A binder to this site on a NIPSNAP family protein from Micromonospora has to handle mixed chemistry. Arginines and a lysine lie among acidic side chains, with aromatic and aliphatic surface between them, spread over helices, strands and loops. Covering the nonpolar parts risks stripping water from nearby charges, which then need suitable partners.

Target sequence: MRTVQIRTYSVRKGRLDEWVQAWRTLVVPLRREFGFEVHGSWVDRERDAHVWVISYDGDQSFEEANAAYWASPQRKQLGLDPGEFLVGEEVRTVEQVL

Starting antibody Fv: VH: EVQLVQSGAEVKKPGASVKVSCKASGYTFTSFYMHWVRQAPGQGLEWIGYINPKYGETTYRRKFQGRVTMTADTSTSTVYMELSSLRSEDTAVYYCAREIEDTFYRSLEYWGQGTLVTVSS VL: DVQVTQSPSSLSASVGDRVTITCRSSQSTLKQDFPYYTSWYLHKPGKAPQLLIYENSERASGVPDRFSGSGSGTDFTLTISSLQPEDFATYYCQQANPFGSTFGQGTKVEIK

Predicted starting complex, target first:
């Protein structure tokens, strides 16, 4: 069953463009390699927020697939510490209606 | 040899501020985040926040946001934690602690000796 | 932030005993991108805490083989396979992600 998440990151002041460039260049391709779909991404510059939508529809649960991604040597090799750019996250599991 | 040496014990009145120092040696100061953790009498460990000493960027537990300020002085390899508007429940031993290697798991490998801060009327 | 509960709060044991301490998140981890990782610490009065286990199951440098960590999801365990005289202490788990950490309330391991 497809699981869809809306992810909102709170980004450190002045780091939004740098974070989005790293995320687009490093995170998105690796997420797709691990079987995730990336549906869109937006920024809210007034709130320093980065919003994106990700899904997974494989044999594992989303939780298992996400854990495998984070445990992978490939993710560690990115050299990208989210704490350098972000101060928080909010994740919502949603149903697609359109 | 990695060492974290903290400033000495402090006695403060309610409403005052305290600034605790943590001098690091034996490693590249700017390469590792520094955390502050406290332990009140009879209580467990409580995480306060961390600082990236390379850029001075901080993250604080929400409970302390607005009362805590962490700074780093790279010329002296020293991290400071200032806690304002002190109350009696802020009486605790305050530790600085350095993260284990370059990771984002926030595990704390080296610890300072602790600084007792006593807040009493 | 996650809430973290250790069990038991205290225990009495003899040298040579197998000791098991659990660390449980009070919240599901299903609604997160950045995983929480568990670390374990040993703490004796008058001394700084000592890291035993990080990244759920990795032993820190110099930590004896009798200490092991395991678990996944919301439940994590520290096991001491054969308790030694120097192991009588208070143990803390820590669950952390890039934005912060939470310590359990501690487990005091005492001489029986």
């Amino acid at each position: 069953m497809r699981t869809v998440q809306i992810r909102t990151y709170s980004v450190r002041k002045g780091r939004l463009d740098e974070w989005v460039q790293a995320w687009r260049t490093l995170v998105v391709p690796l997420r797709r390699e691990f079987g995730f779909e990336v549906h869109g991404s937006w920024v809210d510059r007034e709130r320093d927020a980065h919003v994106w939508v990700i899904s997974y529809d494989g044999d594992q649960s989303f939780e298992e697939a996400n854990a495998a991604y984070w445990a992978s040597p490939q993710r560690k090799q990115l050299g990208l510490d989210p704490g350098e750019f972000l101060v928080g996250e909010e994740v919502r599991t949603v149903e697609q209606v359109l | 040899e990695v060492q974290l040496v903290q400033s000495g014990a402090e006695v403060k009145k309610p409403g005052a501020s305290v600034k605790v120092s943590c001098k690091a040696s034996g490693y590249t100061f700017t390469s590792f985040y520094m955390h502050w953790v406290r332990q009140a009498p009879g209580q467990g460990l409580e995480w306060i926040g961390y600082i990236n000493p390379k850029y001075g960027e901080t993250t604080y537990r929400r409970k302390f946001q607005g009362r805590v300020t962490m700074t780093a002085d790279t010329s002296t390899s020293t991290v400071y934690m200032e806690l304002s508007s002190l109350r009696s429940e802020d009486t605790a031993v305050y530790y600085c602690a350095r993260e284990i290697e370059d990771t984002f798991y926030r595990s704390l490998e080296y610890w300072g000796q602790g600084t007792l801060v006593t807040v009493s009327s | 932030d996650v809430q973290v509960t250790q069990s038991p709060s205290s225990l009495s044991a003899s040298v040579g005993d197998r000791v098991t301490i659990t660390c449980r998140s009070s919240q599901s981890t299903l609604k997160q991108d950045f995983p929480y990782y568990t670390s374990w610490y040993l703490h004796k009065p008058g001394k700084a805490p000592q890291l035993l286990i990080y990244e759920n199951s990795e032993r820190a440098s110099g930590v004896p083989d009798r200490f092991s960590g395991s678990g996944s999801g919301t439940d994590f365990t520290l096991t001491i396979s054969s308790l030694q005289p120097e192991d009588f202490a208070t143990y803390y788990c820590q669950q952390a992600n890039p934005f912060g950490s939470t310590f359990g309330q501690g487990t005091k391991v005492e001489i029986k």

All structures and outcomes here are computed predictions, untested by experiment. Numbering is sequential along each chain. Binder residues carry VH or VL, and residues without a prefix belong to the target. Each mutant is built on and compared with the reference, the best design up to that point.

## Mutant 1: VH T59S + VL L30Y + VL D33Y

With VH T59S + VL L30Y + VL D33Y, predicted binding weakens sharply. In the starting design, VL D33 in CDR-L1 forms salt bridges with R7 and R31 and hydrogen bonds with Y9 and W70. Tyrosine gives up this network and simply rests against E89. In CDR-H2, serine loses the hydrogen bond from VH T59 to R12, while VL Y30 lies against E63 as the leucine does.

Removing a carboxylate paired with arginines is the likeliest cost, although the three substitutions are not separated. The starting design remains the reference.

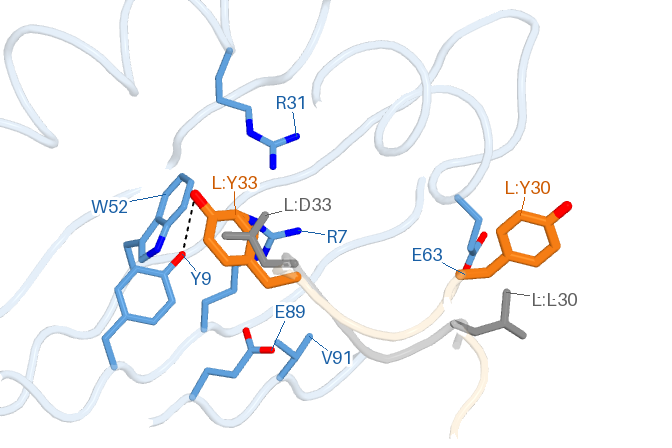
VL D33Y and VL L30Y are shown with old side chains in gray, new ones in orange, and target residues including R7, Y9, R31, E63 and E89 in blue. These views use one predicted model apiece and draw its polar contacts as dashes; the text goes by what most predictions agree on, which may be fewer bonds.

## Mutant 2: VH F104G

VH F104G retains the predicted affinity of the reference. The CDR-H3 phenylalanine lies against W70 and D81, whereas glycine makes no lasting contact. The ring therefore seems to contribute little net binding despite its place in the interface. The substitution is not kept.

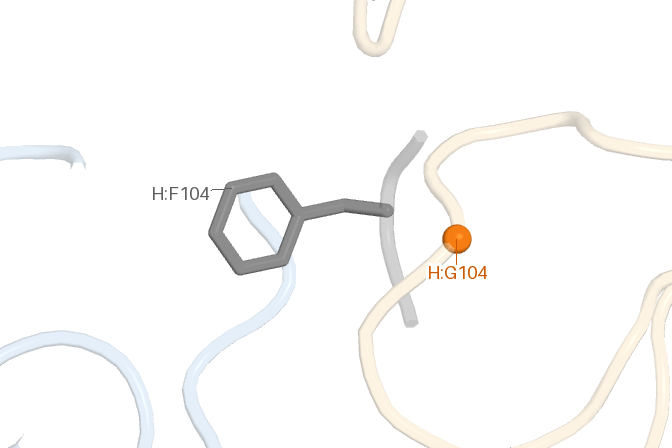
VH F104G is shown with the old binder laid onto the new pose.

## Mutant 3: VH Y55R

Introduced into this binder, VH Y55R is a predicted improvement. The CDR-H2 tyrosine only grazes E84, while arginine settles against R15, and VL F99 picks up a contact with G83. Arginines can stack their flat guanidinium groups, but they also repel each other, so these contacts do not clearly explain the gain. This mutant becomes the reference.

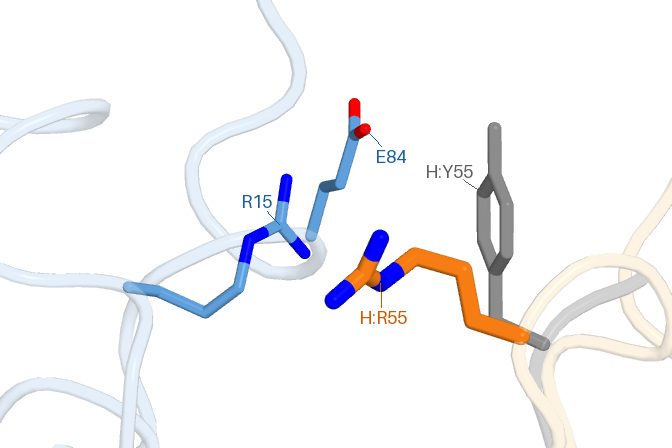
VH Y55R is shown with target R15 and E84.

## Mutant 4: VL L30I + VL D33Y + VL F34L

The computed effect of VL L30I + VL D33Y + VL F34L on binding is negative. VL Y33 touches Q5, E63 and V91 and keeps backbone hydrogen bonds to N66 and E89, but the salt bridges to R7 and R31 are gone. VL L34 still reaches W70, P82 and E89 while losing Y9 and L86, and VL I30 makes no stable contact.

Both weakened mutants so far share VL D33Y, which points to the aspartate without isolating it. The reference stays as it is.

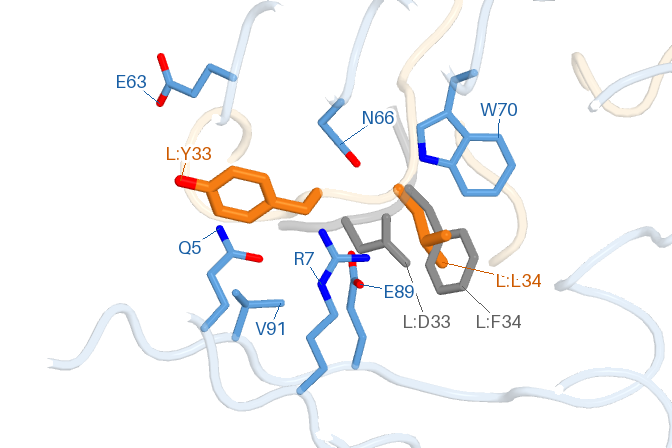
VL D33Y and VL F34L appear among target Q5, R7, E63, N66, W70, E89 and V91.

## Mutant 5: VH F104P

Engineered into the reference, VH F104P is expected to preserve binding. Proline keeps the contact with D81 but lacks those of the phenyl ring with W70 and P82. Since both flexible glycine and constrained proline are tolerated, this position appears undemanding. Phenylalanine stays.

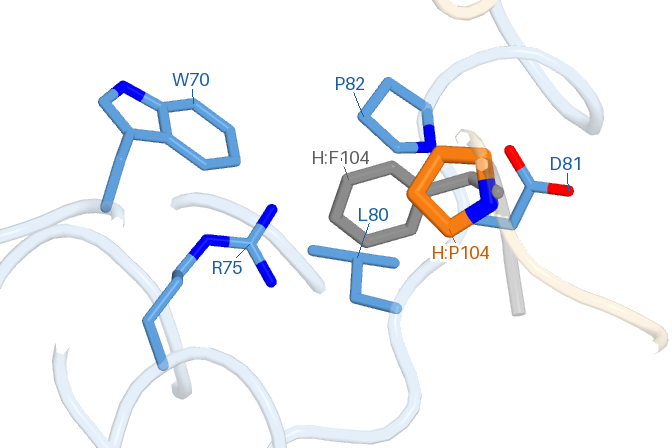
VH F104P is shown with target W70, R75, L80, D81 and P82.

## Mutant 6: VH Y33F

With VH Y33F, modelled binding improves. The CDR-H1 tyrosine only brushes D81, G83 and E84, whereas phenylalanine packs against G83 and E84. Elsewhere, VH F104 loses its contact with W70. The only chemical change is removal of a hydroxyl, which may let the ring sit closer or spare the cost of dehydrating a polar group. This becomes the reference, with VH Y55R still in place.

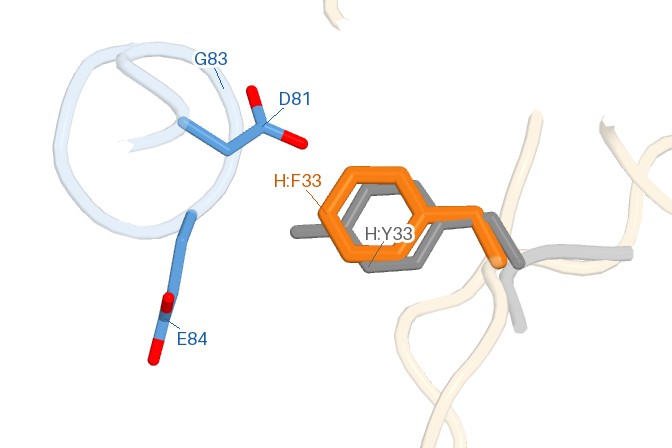
VH Y33F appears beside target D81, G83 and E84.

## Mutant 7: VH D102G + VH Y105F + VL F99L

For VH D102G + VH Y105F + VL F99L, predicted affinity rises above that of the reference. In CDR-H3, VH Y105 has no settled contact in the reference, but its replacement meets W70, a natural partner for a nonpolar ring. VH position 102 skims K76 as either aspartate or glycine. In CDR-L3, VL L99 keeps L86, G88 and E89 but no longer covers P82, G83 or V87.

Hydrogen bonds also shift: VH Y50 gains one to the G83 backbone, VL D33 loses one to W70, and VL F34 loses its backbone bond to E89. The new aromatic contact is a plausible contributor, though no single substitution can take the credit. All three pass into the new reference.

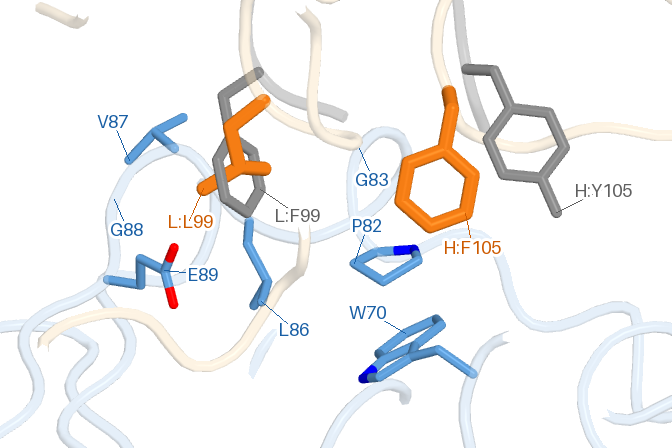
VL F99L and VH Y105F are shown with target W70, P82, G83 and L86 through E89.

## Mutant 8: VH R55T

In this binder, VH R55T is predicted to be a neutral change. Threonine hardly reaches R15, so it gives up both the packing of the arginine and the close approach of like charges. The two effects may offset each other. The reference keeps arginine.

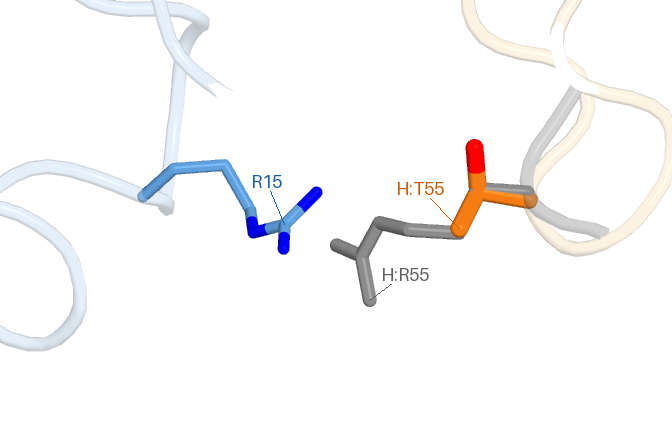
VH R55T is shown next to target R15.

## Mutant 9: VL Q32T

The modelled effect of VL Q32T on binding is neutral. Both side chains make only glancing contact with N66, E89 and V91, so shortening this polar CDR-L1 residue changes little at the interface. It is not carried forward.

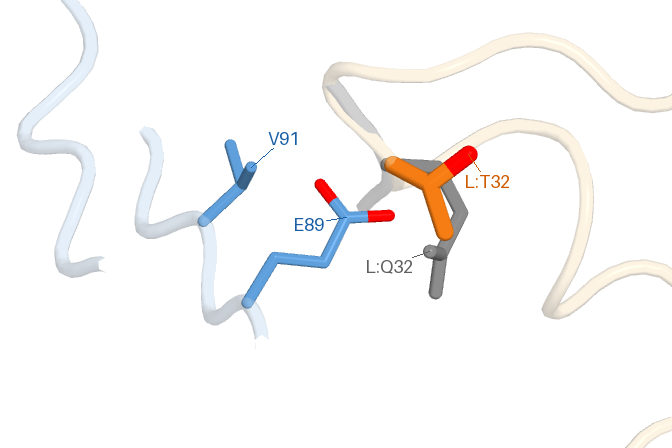
VL Q32T appears with target E89 and V91.

## Mutant 10: VH R55Y

Built into the reference, VH R55Y preserves predicted binding. The restored tyrosine lightly touches R15 and E84 in place of the closer contact between arginines. The advantage of arginine in mutant 3 thus does not reappear in this background, and it may depend on the surrounding residues. The reference is unchanged.

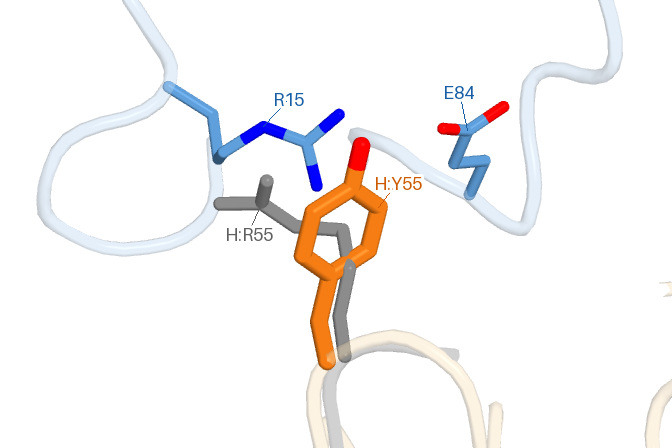
VH R55Y is shown with target R15 and E84.

## Mutant 11: VL L99F

With VL L99F, computed binding holds steady. Phenylalanine regains P82, G83 and V87, keeps L86 and G88, and loses E89, so its wider footprint brings no evident benefit. This reversal suggests that the gain in mutant 7 owes more to one or both CDR-H3 substitutions than to the leucine. VL L99 stays.

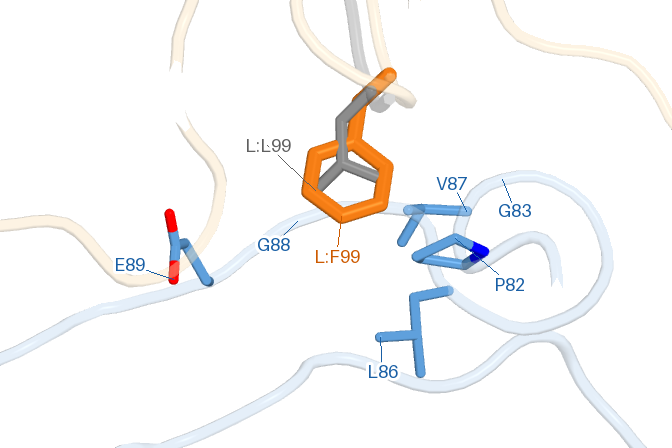
VL L99F appears with target P82, G83 and L86 through E89.

## Mutant 12: VL F34T

Predicted affinity is retained with VL F34T. The phenyl ring contacts Y9, W70, P82, L86 and E89, while threonine packs only against W70 and forms a hydrogen bond to E89. VH Y50 also loses a hydrogen bond to R12. The new polar contact may compensate for the lost nonpolar surface. The reference keeps phenylalanine.

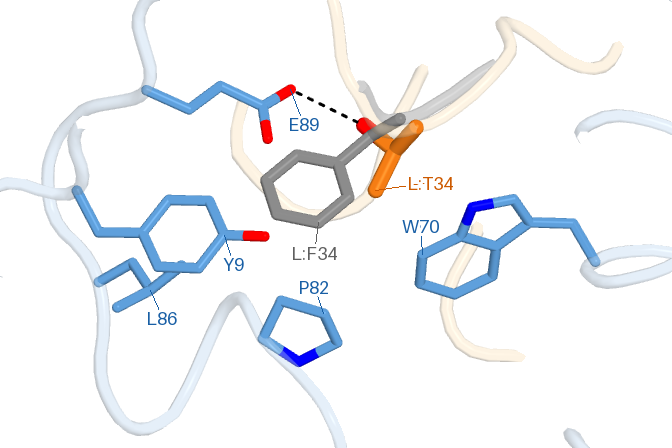
VL F34T is shown among target Y9, W70, P82, L86 and E89.

## Mutant 13: VL L30T

Introduced into this binder, VL L30T is a neutral change for predicted binding. Leucine is only just in touch with E63, and the smaller, more polar threonine has no consistent partner. There seems to be little to lose here, and the substitution is not adopted.

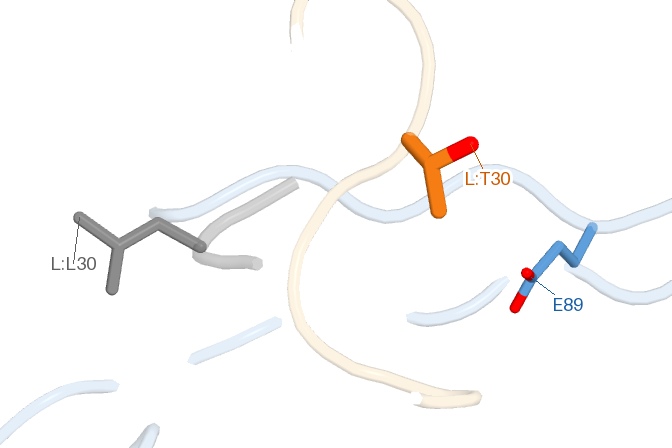
VL L30T is shown with target E89, with the old binder laid onto the new pose.

## Mutant 14: VL T29H

The expected effect of VL T29H on binding is neutral. Neither threonine nor the larger histidine engages the target steadily from this CDR-L1 position, which fits the outcome. Threonine stays.

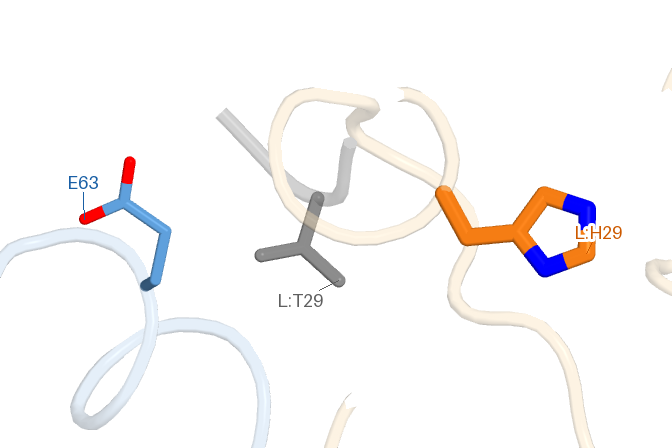
VL T29H is shown with target E63.

## Mutant 15: VH F104Y + VL T29L + VL K31M

Engineered into the reference, VH F104Y + VL T29L + VL K31M preserves modelled binding. VH Y104 still lies against G79, L80 and D81 and adds hydrogen bonds to the backbone of K76, G79 and L80. VL position 29 remains without a steady partner, and VL position 31 grazes V91 as either lysine or methionine.

New hydrogen bonds often just replace bonds to water, which may be why these bring no visible gain. None of the three substitutions is kept.

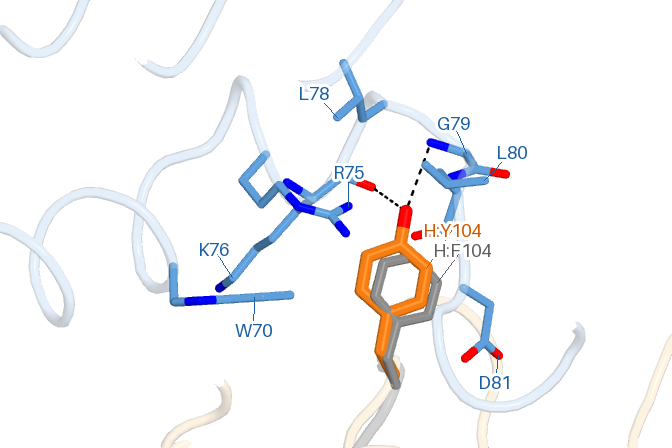
VH F104Y appears with target residues including K76, G79, L80 and D81.

## Mutant 16: VH Y50N + VH F104Y + VH F105L

With VH Y50N + VH F104Y + VH F105L, predicted binding weakens. In CDR-H2, VH Y50 hydrogen-bonds to R12 and the G83 backbone, and the shorter asparagine holds neither. VH L105 loses the ring contact with W70. VH Y104 now lies against W70, D81 and P82 and bonds to the W70 backbone.

Because VH F104Y is tolerated in mutant 15, the loss probably arises at VH position 50, VH position 105 or both. The reference stands.

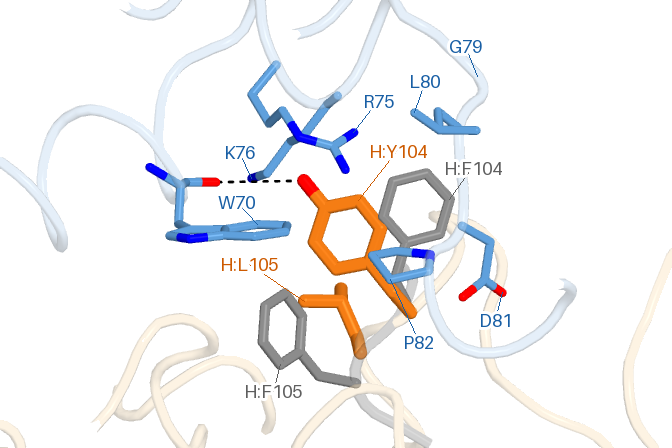
VH F104Y and VH F105L are shown with target residues including W70, D81 and P82.

## What this target wants

The best design is mutant 7, which is predicted to bind far better than the start. It carries VH Y33F + VH Y55R + VH D102G + VH Y105F + VL F99L.

Final sequence: VH: EVQLVQSGAEVKKPGASVKVSCKASGYTFTSFFMHWVRQAPGQGLEWIGYINPKRGETTYRRKFQGRVTMTADTSTSTVYMELSSLRSEDTAVYYCAREIEGTFFRSLEYWGQGTLVTVSS VL: DVQVTQSPSSLSASVGDRVTITCRSSQSTLKQDFPYYTSWYLHKPGKAPQLLIYENSERASGVPDRFSGSGSGTDFTLTISSLQPEDFATYYCQQANPLGSTFGQGTKVEIK

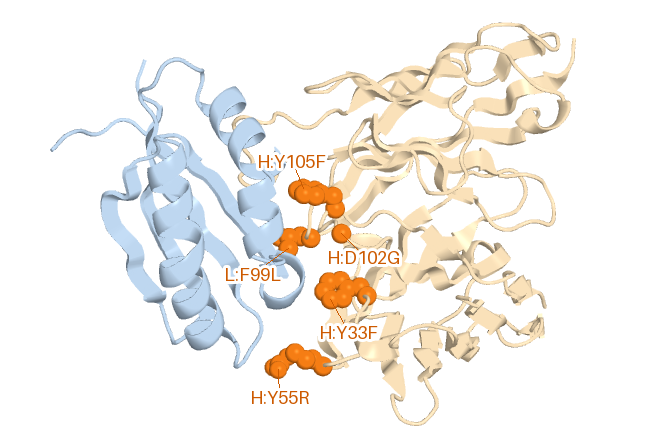
The final complex shows the target in pale blue and the binder in pale orange, with side chains that differ from the start as orange spheres.

The predictions favor a binder that meets the target's charges with opposite ones. The best-supported case is a carboxylate at VL position 33, paired with R7 and R31. The final model also pairs VH E57 with R15, VL E55 with K76 and VH R106 with D81, and has VH T58 and VH T59 hydrogen-bonding to R12, although no mutant tests these contacts individually.

They also favor well-placed rings: phenylalanine over tyrosine at VH position 33, against G83 and E84, and, on less direct evidence, phenylalanine at VH position 105 against W70 and tyrosine at VH position 50, reaching R12 and G83. Either leucine or phenylalanine serves at VL position 99 over L86 and G88, and either phenylalanine or threonine at VL position 34. Arginine at VH position 55 helps in one background but is replaceable in the final one. VH position 104 and VL positions 29 to 32 leave room for variation.

The changes to avoid, each seen only in combination, are replacing VL D33 with a bulky neutral ring and shortening VH Y50 and VH F105. More contact alone does not reliably improve predicted binding at this site.